Client: My target is the transcription antitermination factor NusG from Rikenellaceae: MANTNNNKELQSRWLVGYCAPRSEKQVYDKLLKQGYTAYLPLAKSSRKWSDRIKIVEIPLFTSYIFVYLNNFEVYEALKSIPQLVRFVYSQGKFAEITEKEIESIKKFLTKTEGYQFSFEENQMVEVREGILKGKKGIITKLGKTKMQLRIEEFGWVVTAEILRTQAKSVE

My starting design is a 76-residue minibinder: QEEEEEEELEELADELLEMATELIRELSKDSPIKSIRVIIAAIEKDDKGNYYLKLFVIYTFKDGKSMPIPLTLKRR

Predicted structure:
């Protein structure tokens, strides 16, 4: 058994897992049951159902989950959880997210947002915050908590998934 | 045939990364963004054989907060 003081392949860090769509919660549950440390960011929405308030939680980032792993654990997790398709590998290494970035996501999710009008598919909206702030796009999919926008600029079609609270009507 | 397709995808990925990075910089010009990390999460084909990029972009605002945003890019 090799015993090295500087084996970085045994160092754990937060990796970016890619899941089959709509399987994120199942993957999260399986990861926890197998003893992995994982974080699945969930956007919350309150729904009135009859005389009750129902909280609906959906993945903030469709198909993405963060998992705290070393390199040996990557292959074991992928083998044991079929809906965990891969860990993002880019520019010669597994993509990482930092603890500070995870904390920023958590803080963002504690934010309360009450300003929202009705939206319709094919409506043009303007993004009110984030990297796309000020851009206008057409709603191509409208969900309970999130929307998908199509923005065409500079010869590209950009499809972005944002929260409904991150958009405003263009009037 | 697989080797030729893999070589084409590698060349396409490099070109698309450069173009995607420039697009993200242009899109962020009007935002208070300090820095951007662009990660290509996948390169896929649609039903018509056209390539598209799935990006996982992590941006940091000037106030130090960071957020990811998944984007899909397709050449018009």
């Amino acid at each position: 058994m090799a015993n090295t003081n500087n084996n970085k392949e045994l160092q754990s860090r937060w990796l970016v897992g890619y899941c089959a769509p709509r399987s994120e919660k199942q993957v999260y549950d399986k990861l926890l049951k197998q003893g992995y440390t994982a974080y699945l960011p969930l956007a919350k929405s309150s729904r009135k159902w009859s005389d009750r308030i129902k909280i609906v939680e959906i993945p903030l980032f469709t198909s993405y989950i963060f998992v705290y792993l070393n390199n040996f654990e990557v292959y074991e997790a992928l083998k044991s959880i079929p809906q965990l398709v891969r860990f993002v590998y880019s520019q010669g290494k597994f993509a990482e997210i930092t603890e500070k970035e995870i904390e920023s996501i958590k803080k963002f999710l504690t934010k309360t947002e009450g300003y929202q009008f009705s939206f319709e598919e094919n409506q043009m909206v303007e993004v009110r915050e984030g990297i796309l702030k000020g851009k206008k796009g057409i709603i191509t999919k409208l969900g309970k908590t999130k929307m998908q926008l199509r923005i065409e600029e500079f010869g590209w079609v950009v499809t972005a998934e944002i929260l409904r609270t991150q958009a405003k009507s263009v009037e | 045939q697989e080797e030729e397709e893999e070589e084409e995808l590698e060349e396409l990925a490099d070109e698309l990364l450069e173009m995607a990075t420039e697009l993200i910089r242009e899109l962020s010009k009007d935002s208070p963004i300090k820095s951007i990390r662009v990660i290509i999460a996948a390169i896929e084909k649609d039903d018509k054989g056209n390539y598209y990029l799935k990006l996982f972009v992590i941006y940091t605002f000037k106030d130090g907060k960071s957020m990811p945003i998944p984007l899909t890019l397709k050449r018009r």

Where does it sit?

Consultant: Every structure here is a model, and every binding outcome a prediction rather than a measurement. The binder's third strand pairs with the target strand around Val157 and Thr159, while its helix covers target Phe154 and Trp156. It also meets the target's Ile131 loop, aromatic patch around Tyr64, and helix bearing Glu101.

Client: Binder Glu26 touches target Phe154, and Arg37 bonds to target Glu101 and the Glu96 backbone. Is the binder improved by E26V/R37H?

Consultant: It appears not; predicted binding worsens greatly, with no reliable placement. Histidine, shorter and mostly neutral, probably cannot keep arginine's salt bridge, though either swap could be responsible.

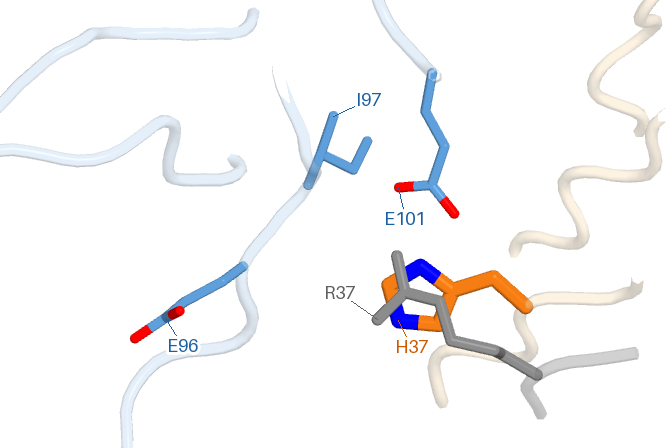
R37H is shown with the old side chain gray, the new one orange, and target Glu96, Ile97 and Glu101 blue. Only one of the repeated predictions is pictured each time, with dashes for its possible hydrogen bonds; the text goes by what most predictions agree on, which may be fewer bonds.

Client: Binder Ala20 has no lasting contact, and Arg76 meets target Gly155 and Val157. Does A20M/R76K impair binding?

Consultant: No, it improves predicted binding, and this mutant becomes the parent sequence. Met20 reaches target Trp156. Lys76 keeps the backbone bond to target Gly155, touches Trp156 and forms a salt bridge with Glu152. Both ring burial and charge pairing may help.

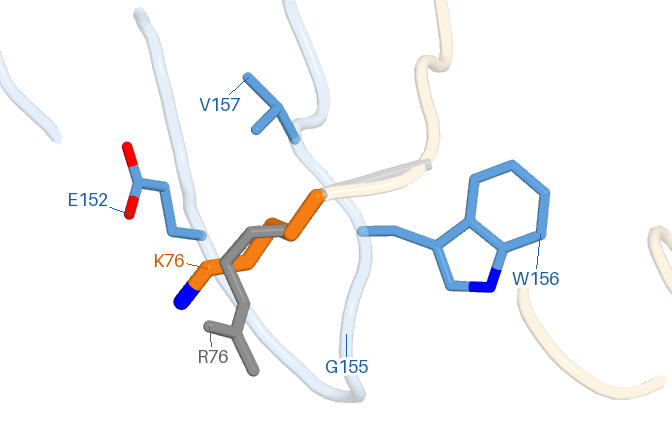
R76K appears beside target Glu152, Gly155, Trp156 and Val157.

Client: Binder Leu27 rests on target Phe154, and Ile40 grazes target Val88 through Ser90. Is binding worse or better with L27M/I40D?

Consultant: Far worse, by prediction. No dependable complex emerges, so contacts cannot say which swap matters.

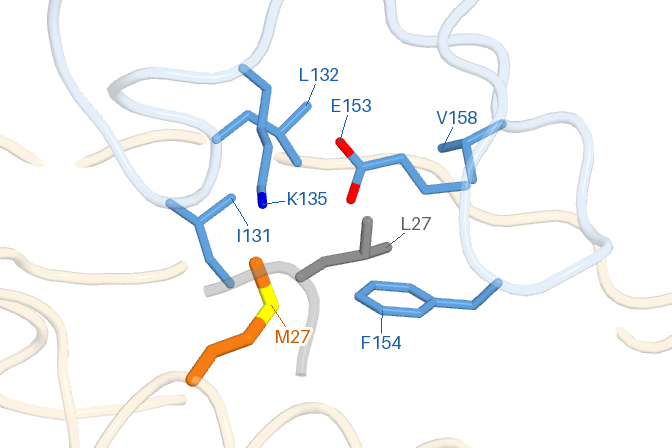
L27M is overlaid on the parent's pose near target Leu132, Phe154 and Val158.

Client: Binder Lys65 lies near the like-charged target Lys111, and Lys76 pairs with target Glu152. Would K65D/K76Q outcompete the parent sequence?

Consultant: No, it is expected to lose heavily. Asp65 gains a salt bridge with target Lys107. Gln76 hydrogen-bonds to target Glu152 but lacks the charge pairing and the Gly155 backbone bond. The binder's helix also loses contacts with target Phe154 and Trp156, and these losses may outweigh the gain.

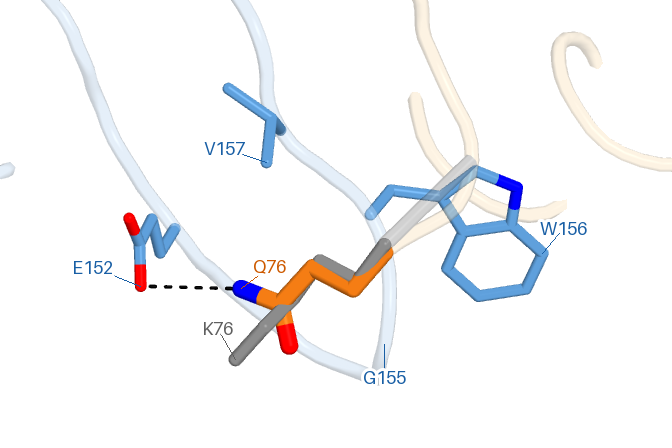
K76Q appears with target Glu152, Gly155, Trp156 and Val157.

Client: Binder Lys74 and Lys76 make backbone bonds to target Val157 and Gly155. Does K74V/K76R improve the binder?

Consultant: It appears not; predicted binding falls sharply, leaving the placement uncertain. Returning to arginine may forfeit the bridge to target Glu152, but valine's share is unresolved.

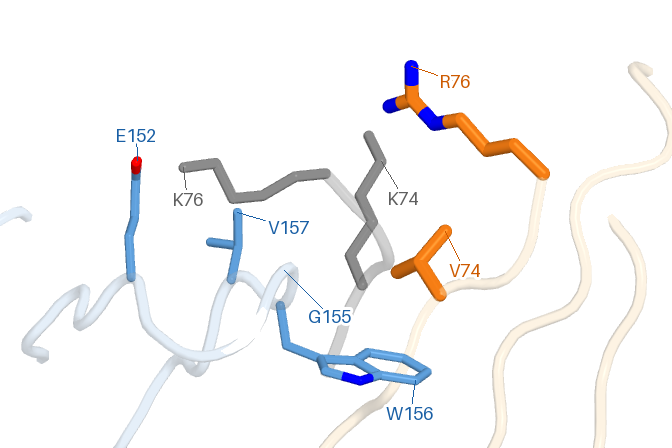
K74V/K76R is overlaid on the parent's pose beside target Glu152 and Gly155 through Val157.

Client: Binder Met19 brushes target Trp156, Leu27 touches target Phe154, and Ser31 bonds to the target backbone at Gly130 and Ile131. Does M19Q/L27M/S31N impair binding?

Consultant: No, modelled binding improves, and all three swaps carry forward. Gln19 makes no persistent contact, Met27 spans target Leu132, Phe154 and Val158, and Asn31 bonds to the target backbone at Ile131 and Lys133. Flexible methionine may fill that hydrophobic hollow better, though it also appeared in a losing pair and cannot take sole credit.

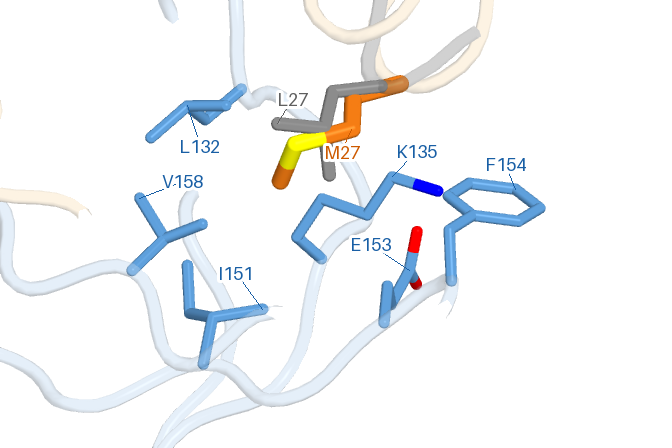
L27M sits among target Leu132, Ile151, Phe154 and Val158.

Client: Binder Ile24 skims target Ile131, and Lys74 pairs with the backbone of target Val157. Is binding worse or better with I24S/K74M?

Consultant: Much worse, in the model. Both contacts survive, but binder Met20 and Leu23 leave target Trp156. Perhaps small, polar serine undermines the helix's packing, although both mutants replacing Lys74 fare badly.

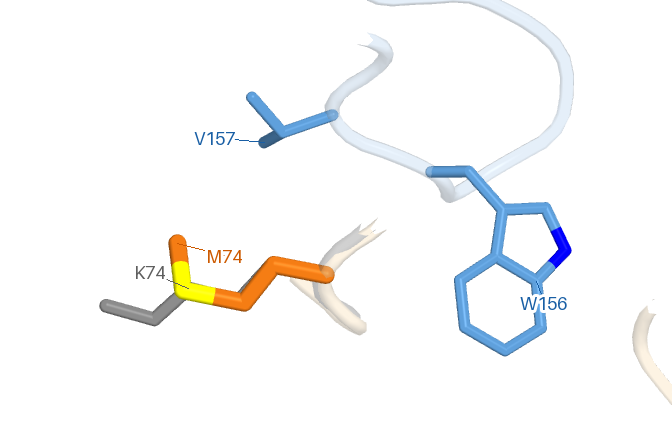
K74M lies beside target Trp156 and Val157.

Client: Binder Leu17 touches target Gln91, and Tyr59 covers target Gly130 and Ile131. Would L17F/Y59W outcompete the parent sequence?

Consultant: No, it is predicted to lose by a wide margin. Phe17 keeps its contact, but Trp59 loses target Gly130, and binder Pro70 leaves target Tyr64. The larger side chains may fit poorly.

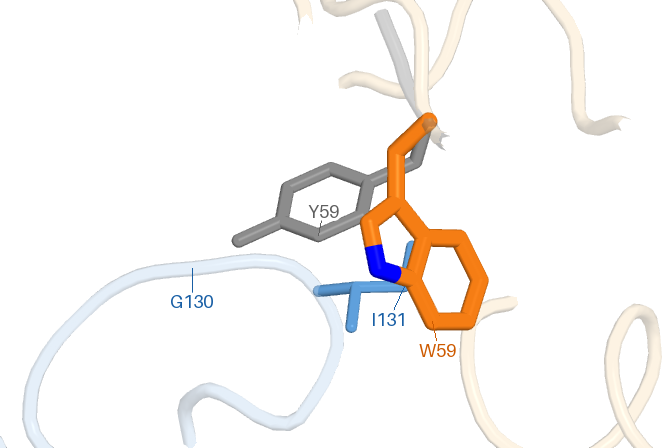
Y59W appears against target Gly130 and Ile131.

Client: Binder Glu26 leans on target Phe154, and Lys76 bridges to target Glu152. Is the binder improved by E26K/K76Q?

Consultant: It appears not; predicted binding hardly changes, so the parent sequence stays. Lys26 still touches target Phe154, suggesting either charge can serve. Gln76 hydrogen-bonds to target Glu152 and this time keeps the Gly155 bond, casting suspicion on K65D in the earlier pair.

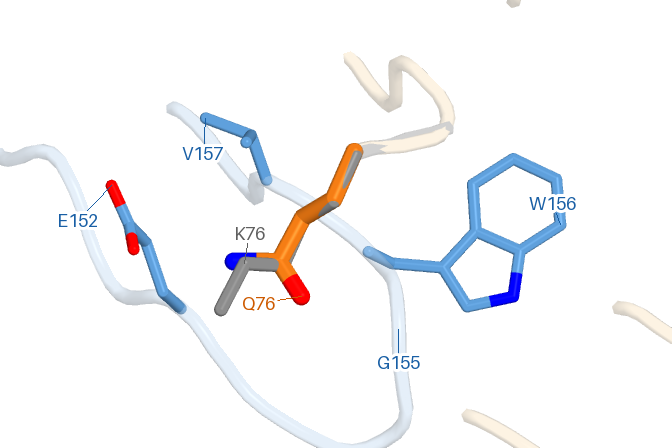
K76Q is drawn with target Glu152, Gly155, Trp156 and Val157.

Client: Binder Asn31 bonds to the target backbone at Ile131 and Lys133, and Ile40 grazes target Val88 and Ser90. Does N31K/I40D impair binding?

Consultant: Yes, predicted binding is severely impaired. Lys31 touches the same residues without those hydrogen bonds. Asp40 bonds to target Tyr64 and forms a salt bridge with Arg86, yet this may not repay the cost of stripping water from its charge.

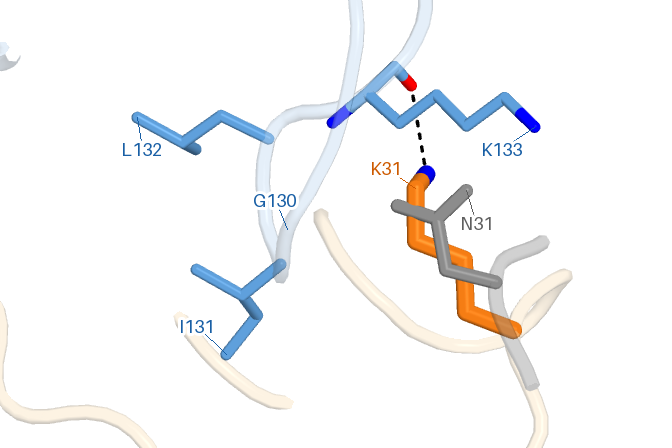
N31K faces the target loop from Gly130 to Lys133.

Client: Binder Ile39 touches target Ala95, and Pro68 lies against target Phe61 and Ile105. Is binding worse or better with I39L/P68G?

Consultant: Better, by prediction, making this the parent sequence. Leu39 additionally reaches target Val16, while Gly68 only brushes target Phe61. Binder Ala41 and Ala42 now meet target Tyr18, and the backbone of binder Leu55 bonds to target Tyr64. Together, the swaps may let the sheet settle more favorably.

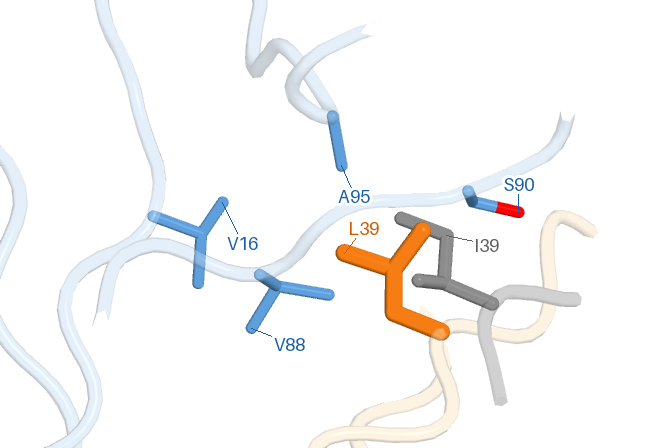
I39L sits near target Val16, Val88, Ser90 and Ala95.

Client: Binder Thr72, Arg75 and Lys76 engage target Thr159, Trp156 and Glu152, respectively. Would T72S/R75K/K76Q outcompete the parent sequence?

Consultant: Plausibly not; the models look evenly matched, and the parent stays. Ser72 and Lys75 preserve their contacts, while Gln76 hydrogen-bonds to target Glu152 and Gly155. Intact backbone pairing probably explains the tolerance.

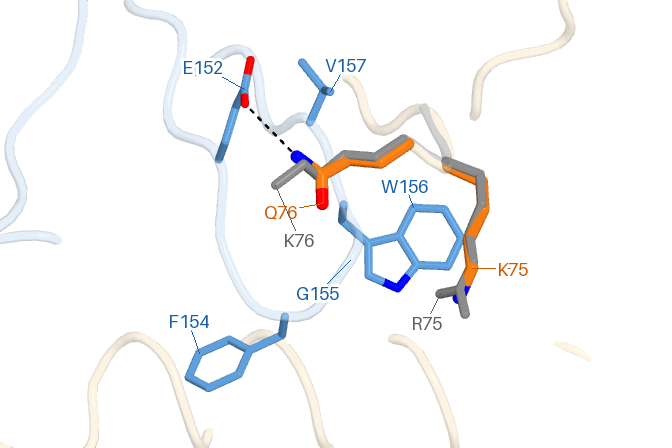
R75K/K76Q appears along target Glu152 and Phe154 through Val157.

Client: Binder Ile40 just reaches target Val88, and Arg75 rests on target Trp156. Is the binder improved by I40D/R75K?

Consultant: It appears not; modelled binding worsens. Lys75 keeps its contact and Asp40 again bonds to target Tyr64 and Arg86, but binder Ala41 loses target Tyr18 and Tyr64. Since R75K seemed tolerated, aspartate is the likelier cause.

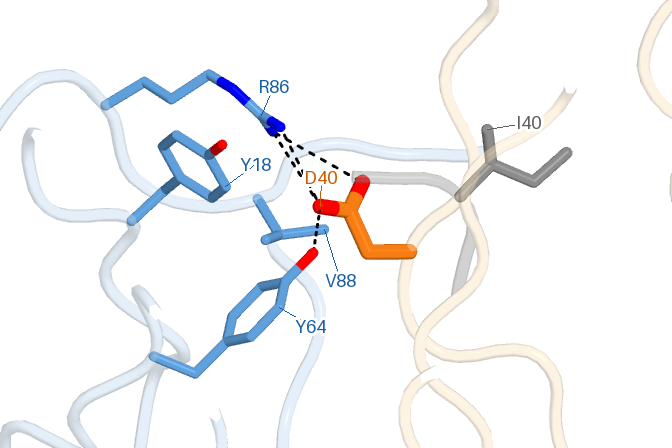
I40D is drawn with target Tyr18, Tyr64, Arg86 and Val88.

Client: Binder Ala41 contacts target Tyr18, Tyr64 and Arg86, and Phe56 nestles among target Phe61, Tyr64 and Phe66. Does A41G/F56R impair binding?

Consultant: Yes, drastically in the prediction, with no convincing bound arrangement. Arginine probably puts charge into a hydrophobic cluster, while glycine may loosen the strand.

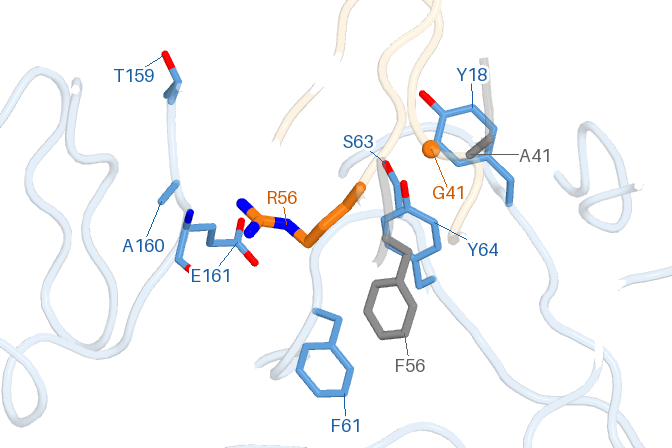
A41G/F56R is overlaid on the parent's pose near target Tyr18, Phe61 and Tyr64.

Client: Binder Glu26 touches target Phe154, and Ile40 skims target Val88. Is binding worse or better with E26K/I40D?

Consultant: Worse, as computed. Lys26 keeps its contact, and Asp40 repeats its polar bonds while binder Ala41 again loses both target tyrosines. Every mutant containing I40D loses, suggesting that its salt bridge costs more than it provides.

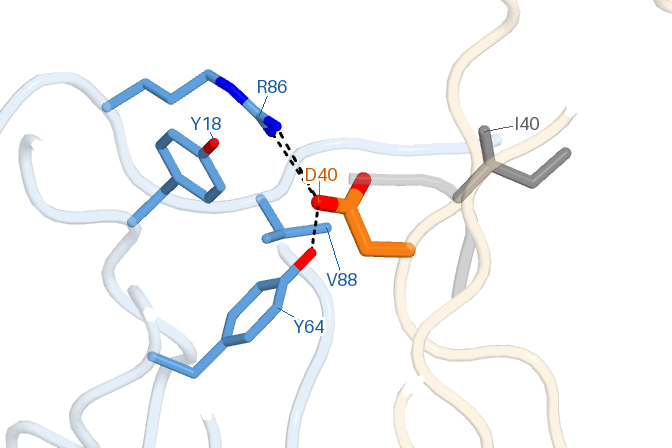
I40D appears among target Tyr18, Tyr64, Arg86 and Val88.

Client: Binder Lys54 lightly contacts target Tyr18 and Tyr64, and Thr72 pairs with the backbone of target Thr159. Would K54V/T72L outcompete the parent sequence?

Consultant: No, it is expected to lose badly, and its position on the target is unresolved. Both swaps replace polar side chains with hydrophobic ones, but the contacts do not explain so large a drop.

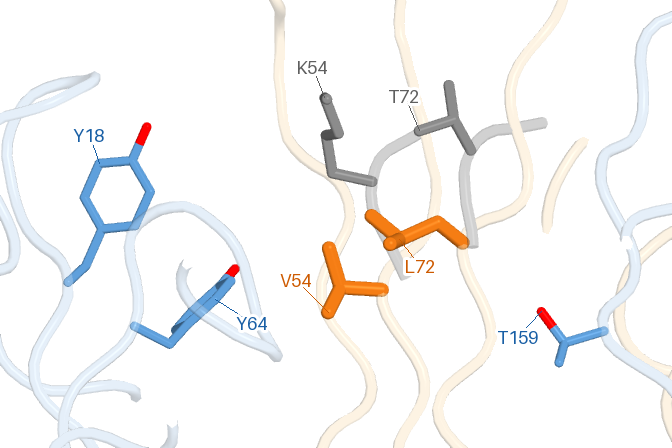
K54V/T72L is shown with target Tyr18, Tyr64 and Thr159.

Client: Which design comes out best?

Consultant: M19Q/A20M/L27M/S31N/I39L/P68G/R76K has a confidently modelled interface and is predicted to bind far better than the start: QEEEEEEELEELADELLEQMTELIREMSKDNPIKSIRVLIAAIEKDDKGNYYLKLFVIYTFKDGKSMGIPLTLKRK

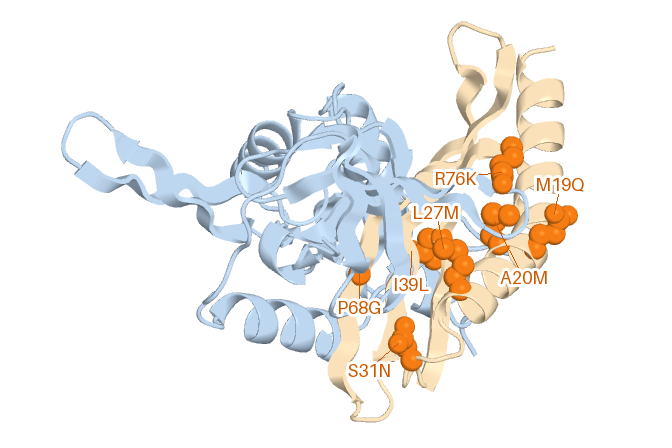
The final complex shows the target pale blue and the binder pale orange, with side chains changed from the start as orange spheres.

Client: What does this target want from a binder?

Consultant: The predictions favor backbone pairing from binder positions 70, 72, 74 and 76 to target Glu161, Thr159, Val157 and Gly155. Around that strand they favor hydrophobic cover: binder Met20, Leu23, Met27 and Leu73 over target Phe154, Trp156 and Val158; binder Phe56 and Ala41 against the target's aromatic patch; and binder Leu39 beside target Val16.

The favored polar anchors are binder Asn31, bonding to the target's loop backbone, and Arg37, paired with target Glu101. The binder appears to tolerate glutamate or lysine at 26, threonine or serine at 72, arginine or lysine at 75, and lysine or glutamine at 76.

The predictions argue most consistently against aspartate at binder position 40. They also discourage arginine at 56, aspartate at 65, serine at 24, extra bulk at 17 and 59, and hydrophobic replacements at 54, 72 and 74, though those warnings rest on combined swaps. A new salt bridge is no assurance of better predicted binding when packing is lost elsewhere.